Let's begin with a nanobody of 122 residues and its target, a RelE/ParE family toxin from a type II toxin-antitoxin system of the Haloferacales. All the structures and binding outcomes I describe were computed, and none was measured.

The target sequence: MSVARLKETLESLSKTVFEKQFRLDYQDLEDKVQEAVAEAIEELATEYLTEPWNHPQVKYIPDQGEIWRLKIGNQGKDIDHRIFFDINDEGLVFLTVEHRDHAYQS

The starting nanobody: QVQLQESGGGLVQAGGSLRLSCAKSGRTSSIFATGWFRQAPGKEREFVAAISRIRGSTNYADSVKGRFTILRDKGMNTAYLQMNSLEPEDTAVYYCAAGRSRSLTGLEVDFWGQGTQVTVSS

Backbone model:
Amino acid sequence: MSVARLKETLESLSKTVFEKQFRLDYQDLEDKVQEAVAEAIEELATEYLTEPWNHPQVKYIPDQGEIWRLKIGNQGKDIDHRIFFDINDEGLVFLTVEHRDHAYQS
Amino acid sequence: QVQLQESGGGLVQAGGSLRLSCAKSGRTSSIFATGWFRQAPGKEREFVAAISRIRGSTNYADSVKGRFTILRDKGMNTAYLQMNSLEPEDTAVYYCAAGRSRSLTGLEVDFWGQGTQVTVSS
Repeated sequence: MSVARLKETLESLSKTVFEKQFRLDYQDLEDKVQEAVAEAIEELATEYLTEPWNHPQVKYIPDQGEIWRLKIGNQGKDIDHRIFFDINDEGLVFLTVEHRDHAYQS
Repeated sequence: QVQLQESGGGLVQAGGSLRLSCAKSGRTSSIFATGWFRQAPGKEREFVAAISRIRGSTNYADSVKGRFTILRDKGMNTAYLQMNSLEPEDTAVYYCAAGRSRSLTGLEVDFWGQGTQVTVSS
């Protein structure tokens, strides 16, 4: 992927924000997981931007500060992760991404 | 920009209780951790307690464990520090702190409040 193509992709996600903890988590992911996360976020931010709750893998979590969760991958597989995000006037605000085994622990 | 405003400080007798509040405003969606630090006269600012946004995990300084409890409201815009069994050595200016990552230790605090005085008399 060229630098120009990469910049164009980032600009297409103008209604998304990636917070510091998400960036730290993402950088530590294996390449294949990074690709899966990026693909899932692009789908959410383009096909579901106006109604993220319609995405079949999105769930609202009221008990943890009224945030949303996007599930990617399959149970027990290498890719079995949860992306936590908020929805506000900036659009989709991505907070953290963790493997299933760690996503619901302190 | 995030603004933090403390309230609830004051004078209390040893053994008493106080509840501090920290109201957050501005771009609060960027906050991942909220906590409290304190600074007694002539001493360095020290960590007291923190709570994370996603899982609500708490962490406390050893000197306050069992006496202080950090809480947050459901809307996530207000954090509280419930201080019980107060001792004269708890006398300090208490600062609300917030960060954009899980850790609030030291250099990872991104936003500070103005501080509220807590004075514990014997």

Numbering runs sequentially along each chain, without an antibody scheme. All three of the binder's CDR loops met the target. In CDR1, R27 formed salt bridges with target E19 and E90, S29 hydrogen-bonded to target N88, and F32 rested on target Q21, L95 and T96. In CDR2, R53 paired with target D86, I54 lay against target I67, and R55 paired with target E98 while reaching the C-terminal tail. In CDR3, R100 and S101 leaned on K20 in a target helix, while R102 hydrogen-bonded to target Q21 and T96 and bridged to target D25 and E98.

## Mutant 1: R100L

Following R100L, the complex showed essentially unchanged predicted binding. Like arginine, leucine at this CDR3 position lay against target K20 and kept a backbone-to-backbone hydrogen bond with target Q21. Neither contact requires a positive charge, which probably explains the tolerance. The starting design remained the best design so far.

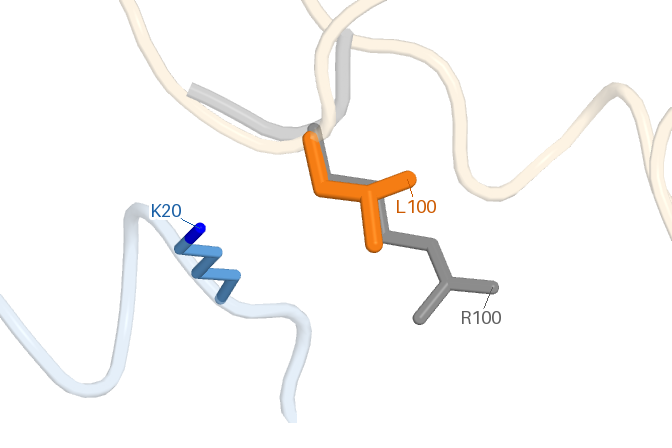
R100L beside target K20, with the old side chain in gray, the new one in orange and target residues in blue. Here and below, any dashes link polar atoms that lie close in one sampled model; the text counts only contacts that most of the models share.

## Mutant 2: S29F

With S29F in place, the target was predicted to be engaged less well than by the best design so far. The CDR1 serine had hydrogen-bonded to target N88, and the mutant could not be placed reliably. Phenylalanine lacks the hydroxyl and is much larger, so crowding may have contributed. The swap was dropped.

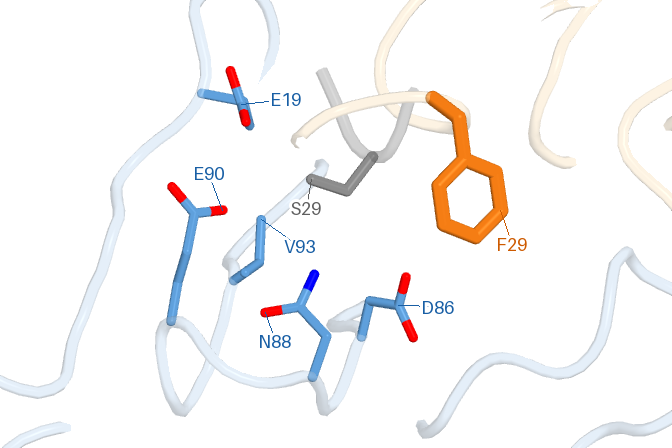
S29F laid onto the earlier design's pose, near target E19, D86, N88, E90 and V93.

## Mutant 3: S101L and S103E

Next to the best design so far, the S101L and S103E mutant bound worse in the prediction. In CDR3, S101 had touched target K20, while S103 had no lasting partner. No dependable pose emerged, so the contacts could not explain the loss or assign it to either swap. Neither was kept.

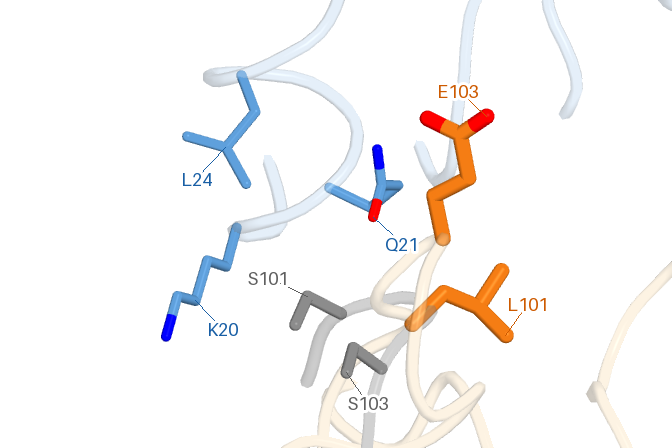
S101L and S103E laid onto the earlier design's pose, with target K20, Q21 and L24.

## Mutant 4: S30R, I54F and R100G

I'd call S30R, I54F and R100G together neutral for predicted binding. In CDR1, position 30 went from grazing target E19 to forming a salt bridge with it, but binder R27 lost its own bridge to that glutamate. In CDR2, F54 extended beyond target I67 to Q64, F84 and T96, while G100 largely let go of target K20 and Q21. Gains and losses may have cancelled, and nothing was carried forward.

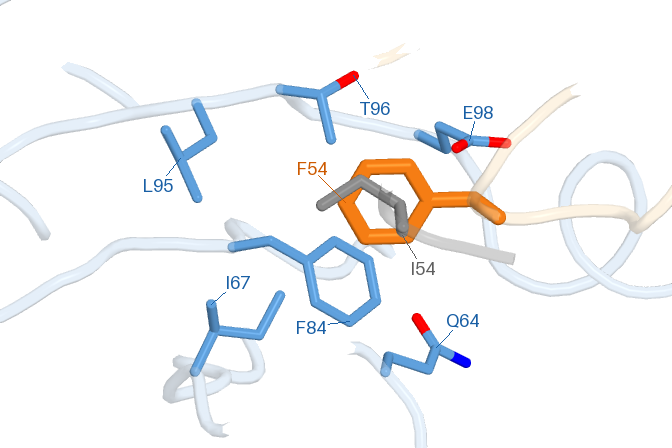
I54F among target Q64, I67, F84, L95, T96 and E98.

## Mutant 5: R53T, I54S and R102Y

R53T, I54S and R102Y in the binder produced looser predicted binding than the best design so far. They removed the arginine paired with target D86, the isoleucine against target I67, and the arginine paired with target D25 and E98. The new pose was uncertain. Losing positive charge against so many acidic residues was a plausible cause, though no swap was isolated, and all were discarded.

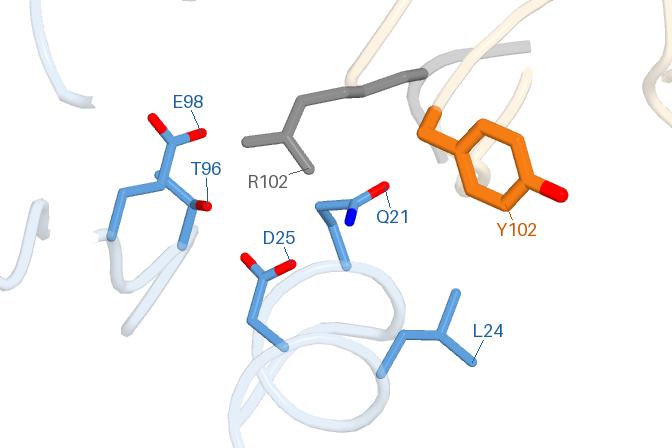
R102Y laid onto the earlier design's pose, with target Q21, L24, D25, T96 and E98.

## Mutant 6: R100L, S101L and S103L

When R100L, S101L and S103L were tried, binding dropped, according to the model. Positions 100 and 101 had rested on target K20, and 103 had made no regular contact. R100L alone had been tolerated, which pointed to the other leucines or the combination. With no trustworthy pose to say more, the starting design stayed.

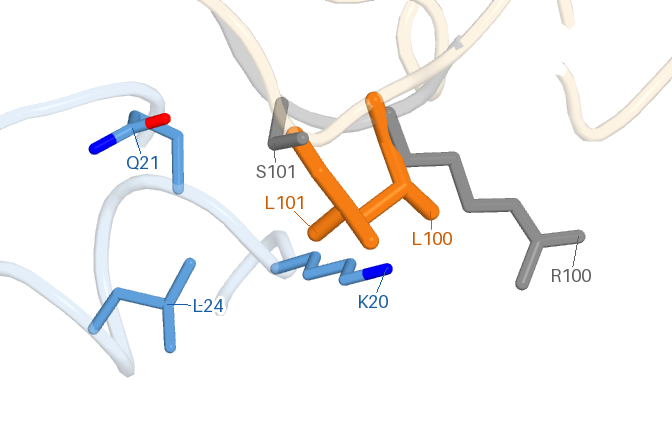
R100L and S101L laid onto the earlier design's pose, near target K20, Q21 and L24.

## Mutant 7: R100F and D110T

Following R100F and D110T, the complex showed impaired predicted binding. In CDR3, R100 had lain against target K20, and D110 had only brushed it. The mutant found no convincing placement. An aromatic ring or the missing aspartate might have disturbed the loop, but the contacts did not settle it, and both swaps were set aside.

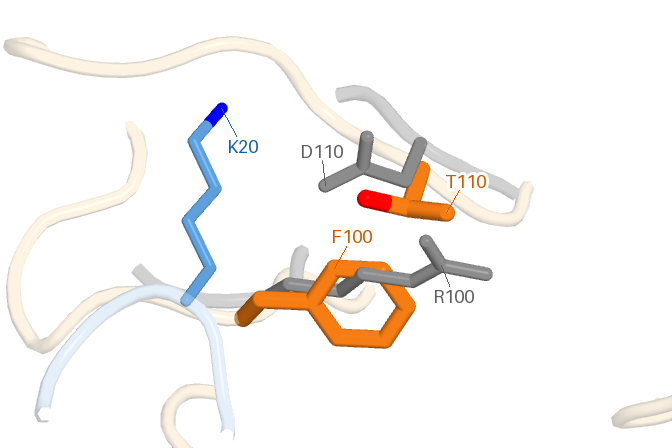
R100F and D110T near target K20.

## Mutant 8: L107S

With L107S in place, the target was predicted to be engaged better than by the best design so far. Neither leucine nor serine at this CDR3 position touched the target consistently, so the contacts did not explain the gain. An indirect effect on the loop's shape was one possibility. This mutant became the best design so far.

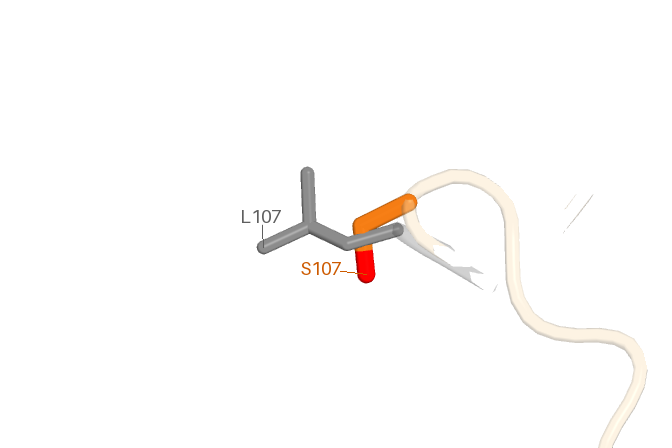
L107S, with no target residue close enough to be drawn.

## Mutant 9: F32Y and R100W

Next to the best design so far, the F32Y and R100W mutant was predicted to bind far worse. F32 had rested on target Q21, L95 and T96, and R100 on target K20, but the mutant's pose was unreliable. Both swaps put large rings against the target, so poor fit was a reasonable guess. Neither was retained.

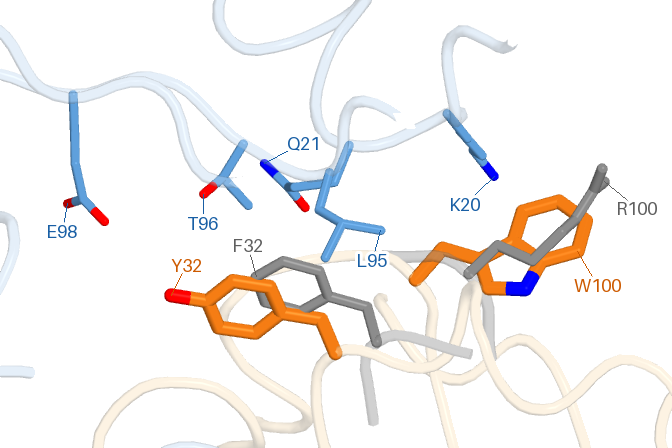
F32Y and R100W with target K20, Q21, L95, T96 and E98.

## Mutant 10: S29G, F32L and S101L

I'd call S29G, F32L and S101L a winner for predicted binding, by a large margin. G29 gave up the hydrogen bond to target N88 and only skimmed target D86 and L95. L32 kept target Q21 and L95 but left T96, while L101 covered target Q21 as well as K20.

Elsewhere, binder R53 traded its bridge with target D86 for a hydrogen bond to the backbone of target G65, and binder R27 lost its bridge with target E19. Perhaps a smaller CDR1 let the nanobody settle differently. S101L had also appeared in two losing mutants, so I'd credit only the combination, which became the best design so far.

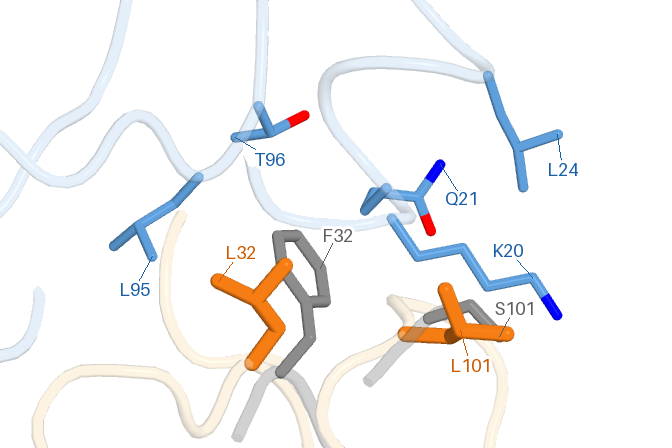
F32L and S101L with target K20, Q21, L24, L95 and T96.

## Mutant 11: S30T and G56D

S30T and G56D in the binder produced tighter predicted binding than the best design so far. Threonine kept serine's contact with target E19 and added target L95, plausibly through its extra methyl group. In CDR2, D56 just reached target Q64, where glycine had had no partner. Binder R53 and framework R72 gained hydrogen bonds to the backbone of target Q64 and D63, respectively, although binder I54 left target I67. Both swaps joined the best design so far.

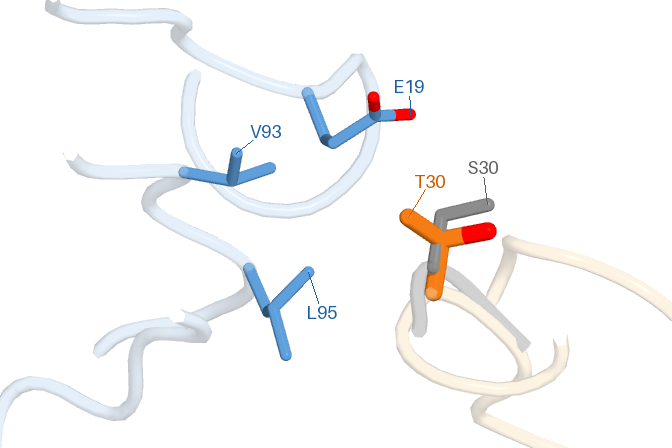
S30T beside target E19, V93 and L95.

## Mutant 12: T30W and L32F

When T30W and L32F were tried, modelled binding fell sharply. T30 and L32 had both rested on target L95, and no dependable pose survived their enlargement. The original design had accommodated F32, so the tryptophan, or the two rings together, may have overfilled this spot. The smaller residues stayed.

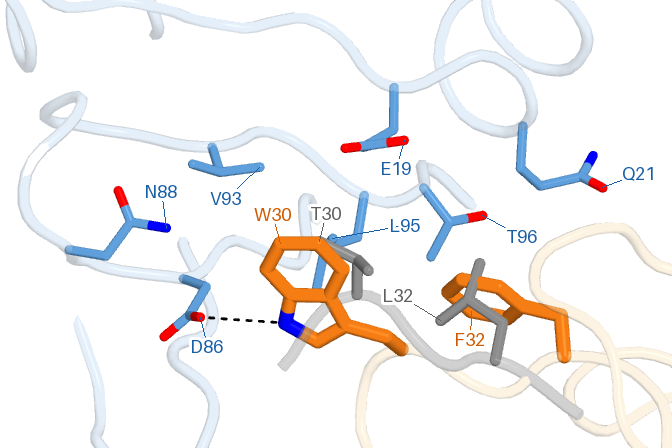
T30W and L32F near target E19, Q21, N88, V93, L95 and T96.

## Mutant 13: L32Q, S57D and L101E

Following L32Q, S57D and L101E, the complex showed severely impaired predicted binding. Q32 only grazed target Q21 and L95, where leucine had packed, and position 57 in CDR2 stayed out of contact. E101 formed a salt bridge with target K20 and touched L24, but lost Q21. Binder T30, R53 and R102 also shed contacts. The new charge pair apparently could not make up for the lost packing, and the mutant was dropped.

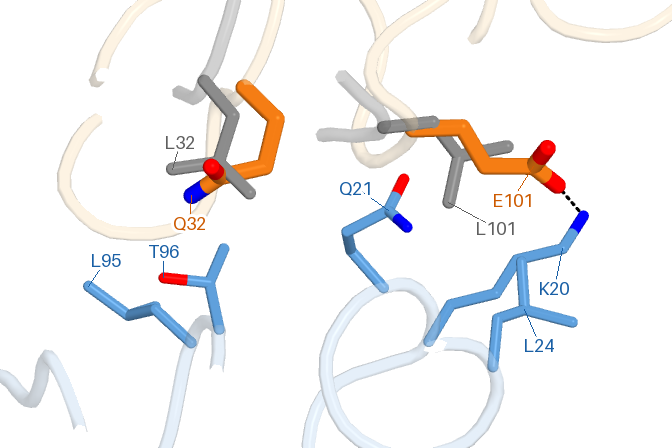
L101E and L32Q with target K20, Q21, L24, L95 and T96.

## Mutant 14: R53N

With R53N in place, the target was predicted to be engaged far less well than by the best design so far. Arginine had hydrogen-bonded to the backbone of target Q64 and G65 and lain against I67, whereas asparagine hardly reached Q64. A new backbone hydrogen bond from binder I54 to target Q64 did not compensate. This single swap showed that R53 mattered even without its original salt bridge, probably for its reach and hydrogen-bond donors. Arginine stayed.

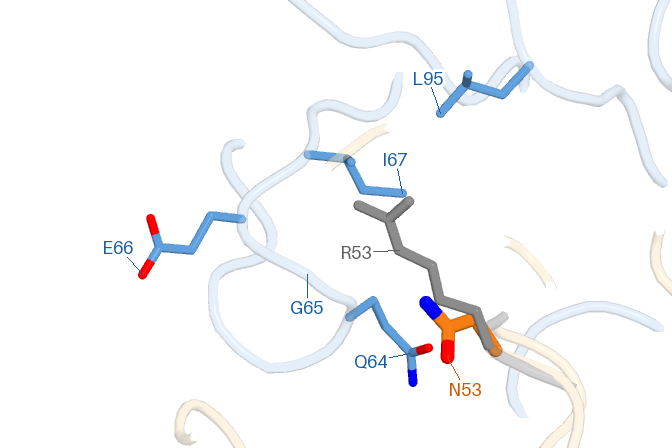
R53N near target Q64, G65, E66, I67 and L95.

## Mutant 15: L32F and R102Y

Next to the best design so far, the L32F and R102Y mutant bound far worse in the prediction. F32 added contact with target T96, but binder T30 lost target L95, and binder R53 lost target G65 and I67. Y102 still held target Q21 and hydrogen-bonded to E98, yet gave up the salt bridges to D25 and E98 and the bond to T96. A neutral ring seemed a poor match for that acidic site, though F32 may have shared the blame. Neither swap was kept.

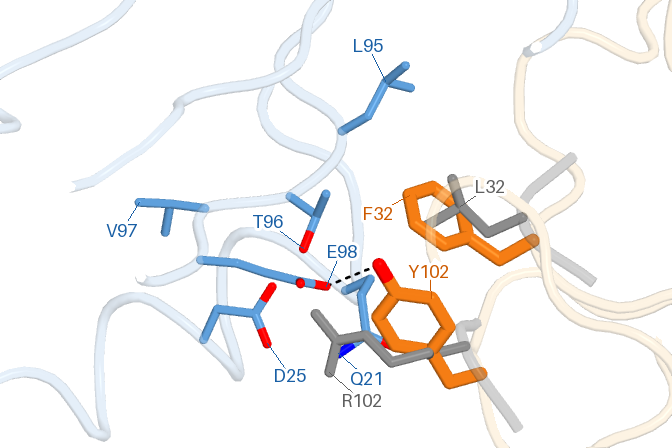
R102Y and L32F with target Q21, D25, L95, T96 and E98.

## Mutant 16: R100L

I'd call R100L, on this newer background, neutral for predicted binding. By now arginine only skimmed target E19 and Q21, and leucine only skimmed Q21. There seemed to be little interaction to lose, and the best design so far kept R100.

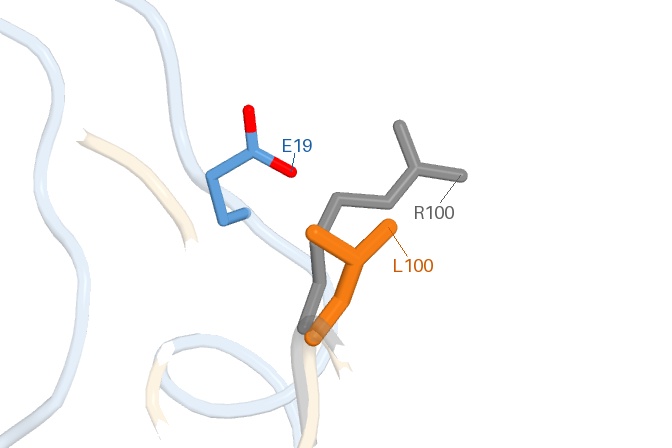
R100L near target E19.

## Mutant 17: T30S, I54F and D56G

T30S, I54F and D56G in the binder produced looser predicted binding than the best design so far. S30 retained only a faint touch on target E19 and L95, G56 left target Q64, and binder R72 lost its bond to target D63. F54 spread from target F84 to Q64, I67 and T96, but that wider footprint did not offset undoing an earlier winning pair. The mutant was set aside.

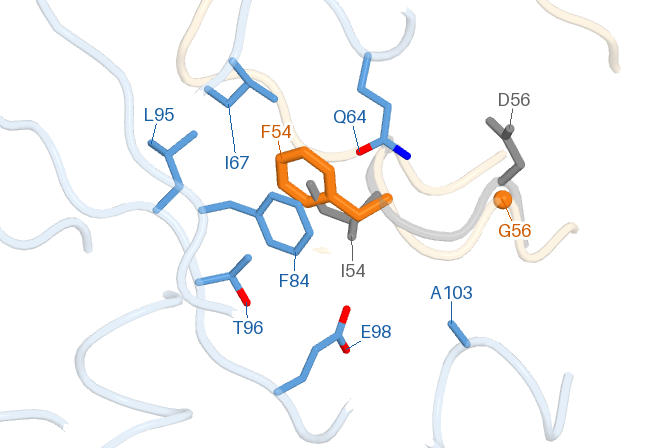
I54F and D56G with target Q64, I67, F84, T96 and A103.

## Mutant 18: I54T, D56Q and R100K

When I54T, D56Q and R100K were tried, computed binding declined. T54 still met target F84, while Q56 and K100 remained at the fringe, much like their predecessors. Binder L32 gained contact with target T96 as binder R102 lost its hydrogen bond there. Threonine may have suited the aromatic F84 less well than isoleucine, but these small shifts gave no clear cause. None of the swaps was kept.

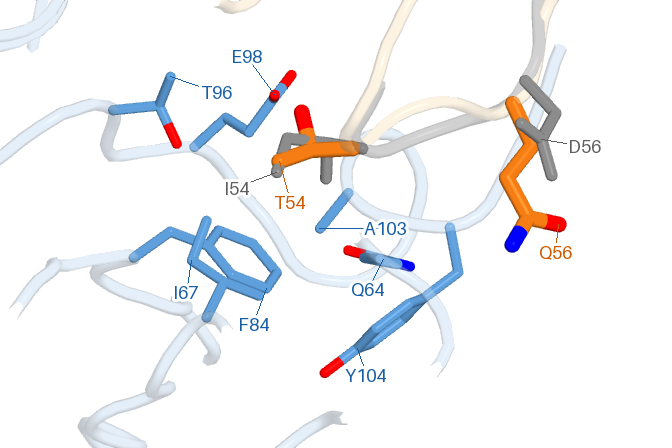
I54T and D56Q with target Q64, I67, F84, T96 and Y104.

## Mutant 19: S103E

Following S103E, the complex showed about the same predicted binding. Neither side chain made lasting contact with the target, which probably explained the tolerance. Binder I54 picked up contacts with target Q64 and I67 without evident benefit, and serine stayed.

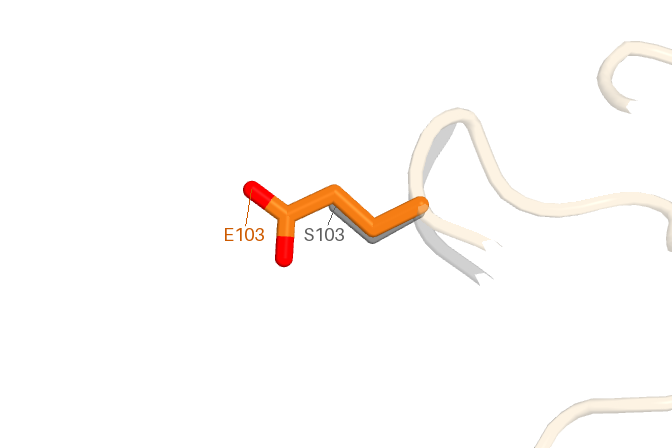
S103E, with no target residue near enough to be drawn.

## What the target favored

The best design overall came from mutant 11 and carried S29G, S30T, F32L, G56D, S101L and L107S. Its modelled interface was confident, and it was predicted to bind far better than the start.

The final sequence: QVQLQESGGGLVQAGGSLRLSCAKSGRTGTILATGWFRQAPGKEREFVAAISRIRDSTNYADSVKGRFTILRDKGMNTAYLQMNSLEPEDTAVYYCAAGRLRSLTGSEVDFWGQGTQVTVSS

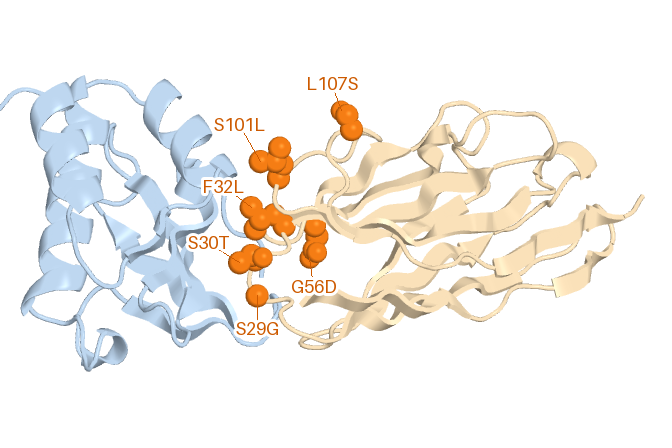
The whole final complex, with the target in pale blue, the binder in pale orange and side chains that differ from the start as orange spheres.

The predictions favored long, positively charged side chains around a modest patch of packing. Binder R53 had the clearest support, holding the backbone of the target's Q64–G65 loop. R102 spanned target D25 and E98, though it was never swapped alone. R55 paired with target E98, R27 with target D89, and R72 bonded to the backbone of target D63, but none of these three was varied.

Between them, the predictions favored compact residues: G29, with T30 and L32 on target L95, I54 on target F84, and L101 against target K20 and Q21. That evidence came from combinations, as did the support for D56. S107 helped without touching the target, while positions 100 and 103 tolerated some change.

The predictions argued against shortening R53, neutralizing R102, putting large rings at 29 or 30, returning to an aromatic at 32, or making 32 and 101 polar together. They also cautioned against chasing contacts for their own sake, since mutants with a new salt bridge or a broader footprint often did no better.